Researcher: The target is a bacterial peptidyl-prolyl cis-trans isomerase: MSAKADGERFLAENAKQEGVQVTPSGLQYTVIQEGNGPKPSASDVVEVHYHGTFINNKTFDSSYNRGQPASFPLNDVIPGWTEGLQLMSVGSIYKFFIPPHLAYGERGVPGAIPPDSVLIFEVELLAIK

The starting minibinder is: LHFESEEDVIVFVQPSPVGPLYERIANEPDPAEKRRLIERLARIMRVNGFSEENVQIVKRVLQ

Structure prediction before any mutation:
């Protein structure tokens, strides 16, 4: 079985799980905690904590491992983040299941993210800067 | 935020959520646009608390 086929199977099964929403782009997410603050726009800089894993739960990136929040302009990140964080109010924690076409696609990131990887992110939106 | 080795800085930045900007810079053929994007990435790194030494490593690698 190819990594592409494994990722497609994962997303198909995940879309059936209770609480999982699927957007028109194919982004999947669940709401862990809903905040009360404003939602960012694509032109905003967001401050977050995040934890990124593959479908086998191996971690590839995490702000928690660094012990401090990270800040990103939403128009400079992977498309799944650009769309996904605009769904969140400040104070929210969402879990995103991001298909490869909204992340690093067929190319991946050599040495770090294999081709056709589904990326899973738990994201806490702390602030809009 | 400070990494001791050049490789550790790169392995940290590339798979991060701003990896698309890193890849765009790496593949940019126009030197003037490449320099502009490198400065954009450098600003993002500084906001995230990267040491100036780490910022200069990334700038050198991408140039």
């Amino acid at each position: 079985m190819s990594a592409k086929a494994d990722g497609e199977r994962f997303l198909a099964e995940n879309a059936k799980q209770e609480g999982v929403q699927v957007t028109p782009s194919g982004l999947q997410y669940t709401v862990i905690q809903e905040g009360n603050g404003p939602k960012p726009s694509a032109s905003d800089v967001v401050e977050v904590h995040y934890h990124g894993t593959f479908i086998n739960n191996k971690t590839f990136d995490s702000s928690y491992n660094r012990g401090q929040p990270a800040s990103f302009p939403l128009n400079d990140v992977i498309p799944g983040w650009t769309e996904g964080l605009q769904l969140m109010s400040v104070g929210s924690i969402y879990k995103f299941f991001i298909p490869p076409h909204l992340a690093y696609g067929e190319r991946g990131v050599p040495g770090a993210i294999p081709p056709d990887s589904v990326l899973i992110f738990e994201v806490e939106l702390l602030a809009i800067k | 935020l400070h990494f001791e080795s050049e490789e550790d800085v790169i392995v940290f930045v590339q798979p991060s959520p701003v990896g698309p900007l890193y890849e765009r810079i790496a593949n940019e053929p126009d030197p003037a646009e490449k320099r502009r994007l490198i400065e954009r990435l450098a600003r993002i790194m500084r906001v995230n608390g990267f040491s100036e030494e780490n910022v200069q490593i990334v700038k050198r690698v991408l140039q």

Modeller: All structures and outcomes here are computed rather than measured, with each effect judged by comparing predicted interfaces.

Researcher: What does the first trial, F12E/P17Y, do to the binder?

Modeller: It is predicted to destabilize the complex. Binder F12, in helix 1, rests against target R66, while loop residue P17 nestles among target Y50, F72, V77 and W81 and shares a backbone hydrogen bond with I78. Tyrosine may be too large for that hydrophobic pocket, but the variant cannot be placed reliably, and either mutation could be responsible.

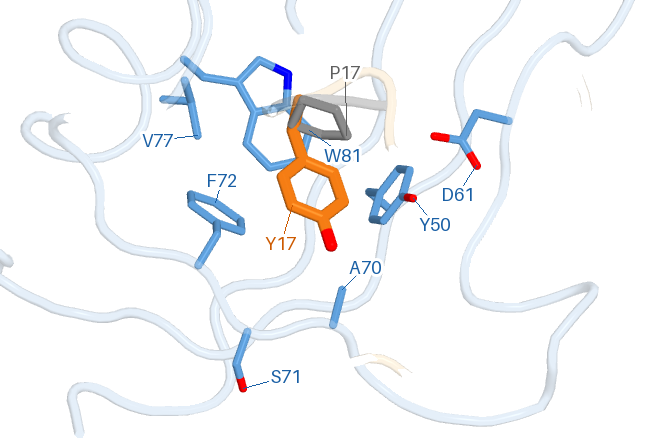
P17Y near target Y50, F72 and W81, with the old side chain gray, the new one orange and target residues blue. The close-ups each come from a single predicted structure, whose polar contacts are dashed; a bond that most other predictions lack is treated as absent in the text.

Researcher: And P17W/R40S, again from the starting design?

Modeller: That is also a predicted loss, with no dependable binding mode. Tryptophan may crowd the same pocket, and serine cannot reproduce the salt bridge between binder R40, in helix 3, and target D76.

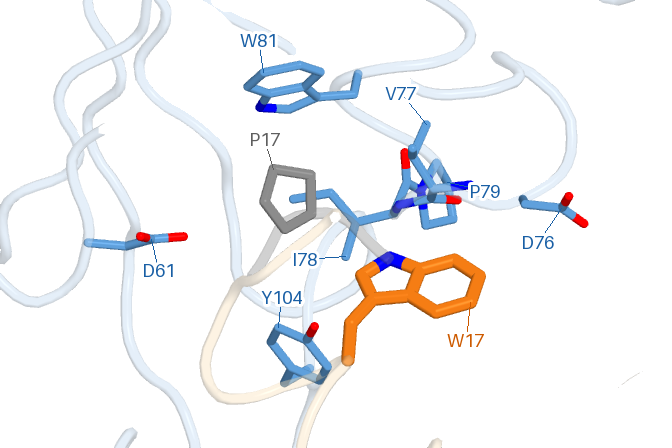
P17W overlaid on the earlier pose, near target V77, I78 and W81.

Researcher: How does I10V/P20R, in helices 1 and 2, fare?

Modeller: It brings a large predicted gain and becomes the best design so far. Binder V10 grazes target G111 and A112, where I10 had no steady contact. Binder P20 lay against target V77, I78 and Y104; R20 lies against D76 and V77, with a backbone hydrogen bond to D76 and another hydrogen bond to T82. The binder also shifts, bringing its S16 to target F60 and D61 and taking its L1 and F12 off target R66. Neither mutation can be credited alone.

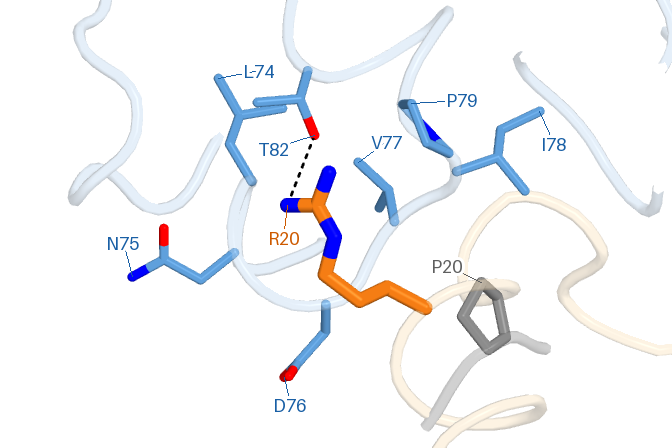
P20R with target D76, V77, I78 and T82.

Researcher: With those carried forward, what about G19Y/N48S?

Modeller: The predicted loss is large. Binder G19, in helix 2, hydrogen-bonds through its backbone to target Y104, and binder N48, in helix 3, bonds to target R66, Q68 and S71. Tyrosine may not fit where glycine does, and serine may fall short of target S71, though the variant's placement is too uncertain to tell.

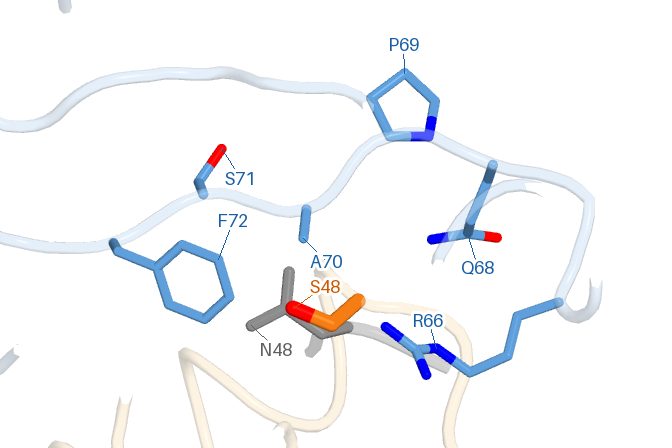
N48S beside target R66, Q68, A70 and S71.

Researcher: What happens with V10T alone?

Modeller: It is predicted to destabilize the complex greatly, leaving no convincing pose. Threonine resembles valine in shape but adds a hydroxyl, so this position may need to be nonpolar. Valine's faint contact with target G111 and A112 does not explain so large an effect.

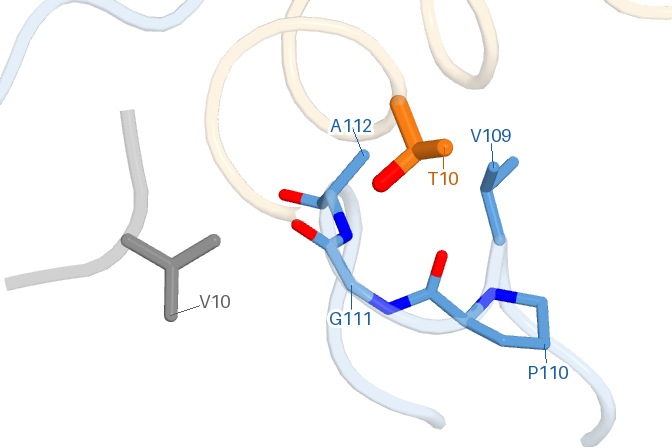
V10T overlaid on the earlier pose, near target G111 and A112.

Researcher: And R40I, in helix 3?

Modeller: A large predicted loss follows. Isoleucine has no charge to pair with target D76, and the binder no longer settles in a clear position. This single mutation suggests that arginine's salt bridge matters.

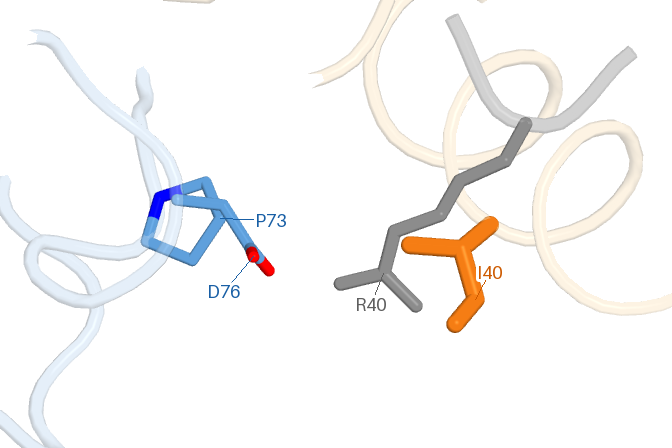
R40I with target P73 and D76.

Researcher: What comes of P17H/Y22E?

Modeller: The pair is predicted to destabilize the complex severely. Histidine is bulkier and more polar than the proline in the target's aromatic pocket, and glutamate replaces a helix 2 ring that leans on target V109. Both could spoil hydrophobic packing, but the new contacts are unresolved.

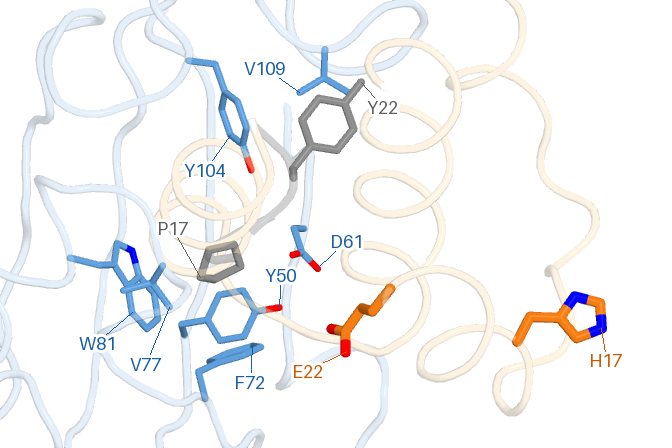
P17H/Y22E overlaid on the earlier pose, with target F72, W81 and V109.

Researcher: How about L21R, in helix 2?

Modeller: It gives a large predicted loss and no trustworthy pose. Binder L21 sits against target D76, and their backbones share a hydrogen bond. Arginine might seem a natural partner for aspartate, but leucine's packing may matter more here than an added charge.

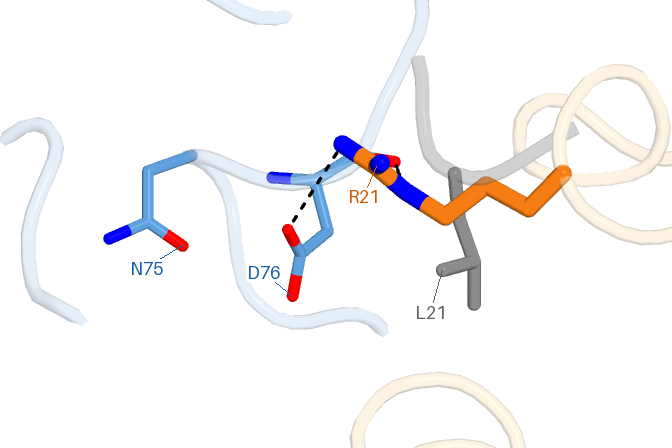
L21R beside target N75 and D76.

Researcher: What does R40E/F50E do?

Modeller: It is predicted to destabilize the complex strongly. Binder position 40 now carries the same charge as its former partner, target D76, and loop position 50 loses the ring that touched target R66. Repulsion is plausible, but there is no reliable structure, and the two effects cannot be separated.

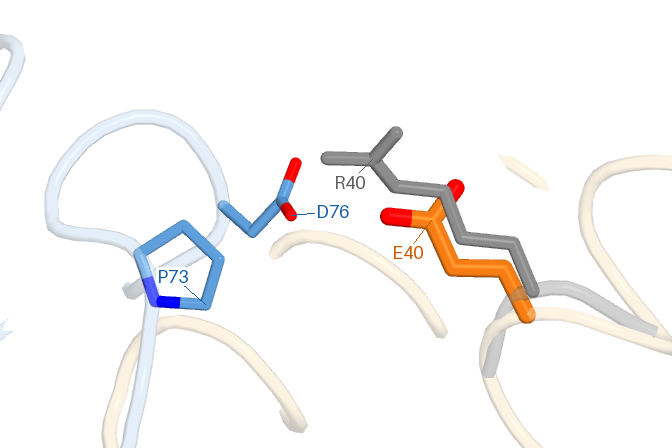
R40E overlaid on the earlier pose, near target P73 and D76.

Researcher: And P15A, at the end of helix 1?

Modeller: The predicted gain is large, making this the best design so far. Binder P15 touched target F72, whereas A15 meets target I113 as the pose shifts. Binder L1 returns to target R66, and binder Q14 gains contacts with target Y104 and V109, while binder S16 leaves target F60 and D61. Removing proline's backbone constraint may let the helix end seat better.

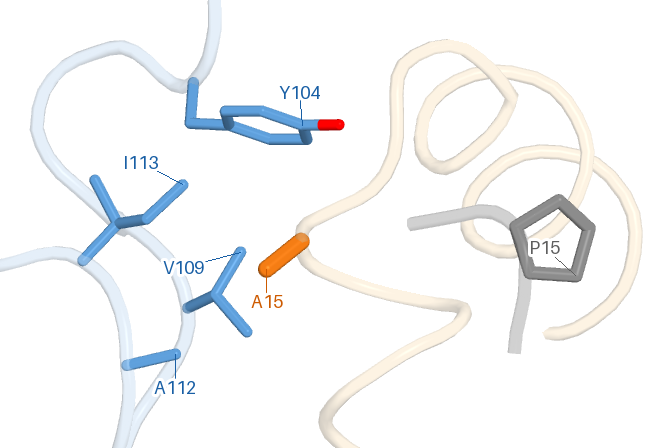
P15A, with the old binder overlaid on the new pose, near target Y104, V109 and I113.

Researcher: Keeping A15, what is the effect of Q14I next door?

Modeller: It causes a large predicted loss. Isoleucine still touches target V109, but the hydrogen bond from the binder's backbone to target Y104 disappears. A side chain branched so near the backbone may sit poorly at this helix end.

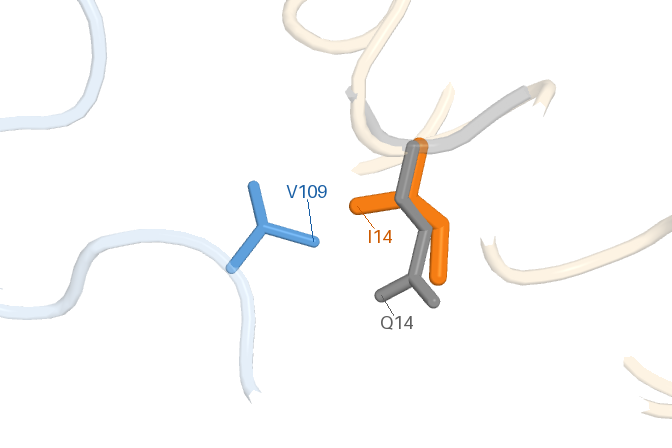
Q14I beside target V109.

Researcher: What about F12Q/A15V?

Modeller: Predicted stability is essentially unchanged, and the pair is not kept. Binder Q12 trades phenylalanine's packing against target R66 for a hydrogen bond to target D61. Binder V15 retains target I113 and also reaches D61. These new contacts bring no net benefit, though opposing effects could be cancelling.

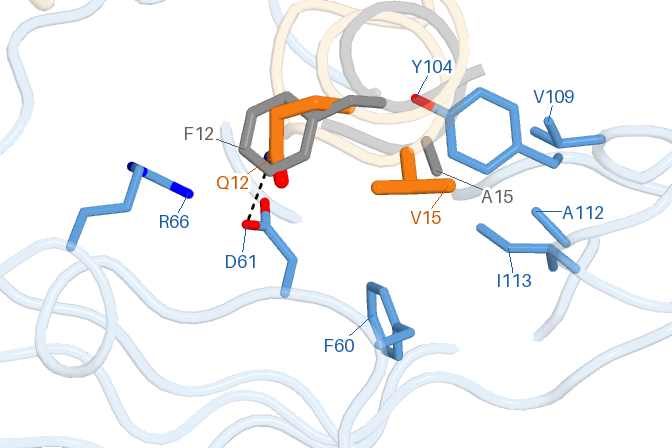
F12Q/A15V with target D61, R66 and I113.

Researcher: How does L1D/Q14V turn out?

Modeller: It is predicted to destabilize the complex greatly. At the binder's N terminus, leucine rested on target R66, which aspartate only brushes despite its opposite charge. Binder R24 also loses its salt bridge to target D76. Binder V14 keeps both the contact with target V109 and the backbone bond to Y104, so that bond alone does not protect a design. Branching at position 14 may again be unfavorable, but L1D could contribute.

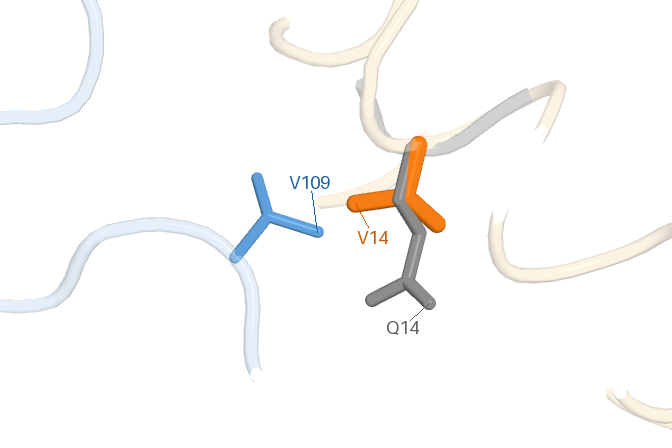
Q14V beside target V109.

Researcher: And R40A?

Modeller: That is a predicted loss. Alanine makes no steady contact, so the salt bridge to target D76 goes, and binder V18, R24 and I44 lose their contacts with that aspartate too. Arginine appears to help hold this whole patch together.

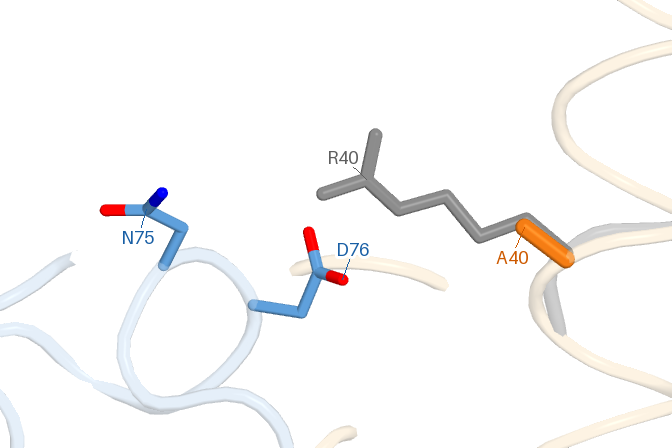
R40A near target N75 and D76.

Researcher: What does V11I/R20P do?

Modeller: It is predicted to stabilize the complex and becomes the best design so far. Binder I11, in helix 1, only skims the target loop from V109 to A112, as valine did. The restored P20 keeps packing against target V77 and I78 but gives up arginine's contact with P79 and its hydrogen bond to the V77 backbone. The contacts do not explain the gain, but arginine is evidently dispensable here.

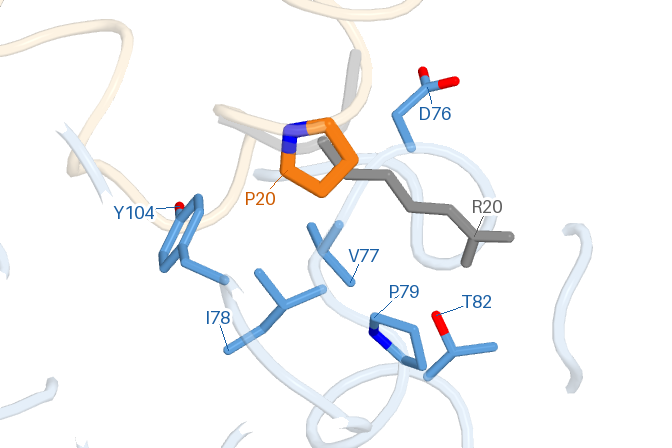
R20P with target V77, I78 and P79.

Researcher: Building on that, what about E23T/R40I?

Modeller: The result is a predicted loss. Binder E23, in helix 2, forms a salt bridge with target R107, whereas threonine finds no lasting partner. Binder I40 hardly reaches target D76. Two salt bridges vanish together, so the share due to E23T is unknown.

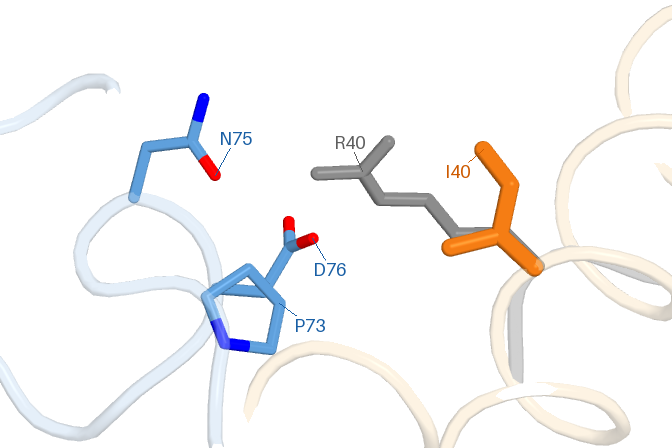
R40I near target P73, N75 and D76.

Researcher: And P17A, in the loop?

Modeller: It is predicted to destabilize the complex. Alanine keeps the backbone bond to target I78 and still touches F72, V77 and W81, but it misses Y50. Elsewhere, binder P20 gains contact with target Y104, while binder E23 loses its bridge to target R107. Proline's ring probably fills the pocket more completely.

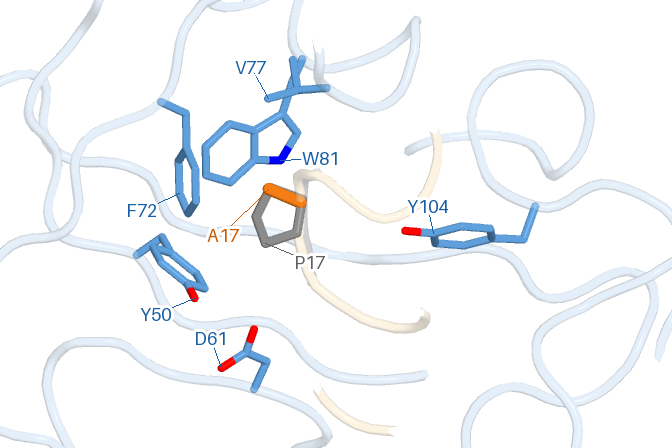
P17A among target Y50, F72, V77 and W81.

Researcher: Which design is best overall?

Modeller: The one carrying I10V/V11I/P15A, a large predicted gain over the start with a confidently modelled interface: LHFESEEDVVIFVQASPVGPLYERIANEPDPAEKRRLIERLARIMRVNGFSEENVQIVKRVLQ

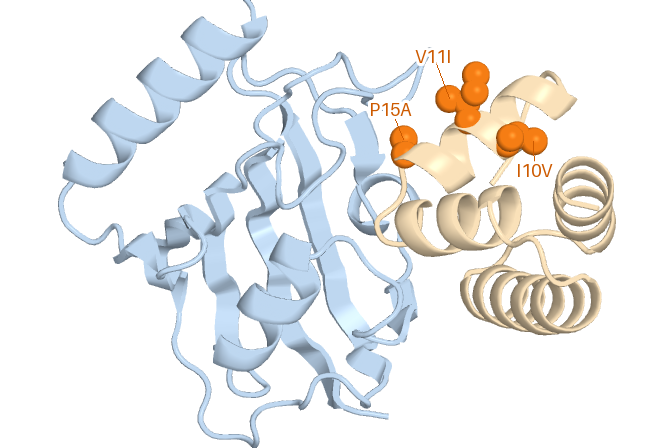
The whole final complex, with the target pale blue, the binder pale orange and side chains that differ from the start as orange spheres.

Researcher: So what does this target want from a binder?

Modeller: The predictions favor proline at binder position 17, filling the pocket of target Y50, F72, V77 and W81 with its backbone bonded to I78. Alanine does worse there, as does every paired mutation that introduces a larger ring. Around target D76, they favor binder R40 for its charge and L21 for its packing.

In binder helix 1, they favor a nonpolar residue at 10, glutamine at 14, and alanine rather than proline at 15, facing target V109 and I113. Position 20 accommodates proline or arginine against target V77. Supporting contacts join binder L1 to target R66, binder E23 to target R107, and binder N48 to target A70 and S71, though no trial isolates their value.

They disfavor removing or reversing the charge at binder position 40, arginine at 21, threonine at 10, and isoleucine, or possibly valine, at 14.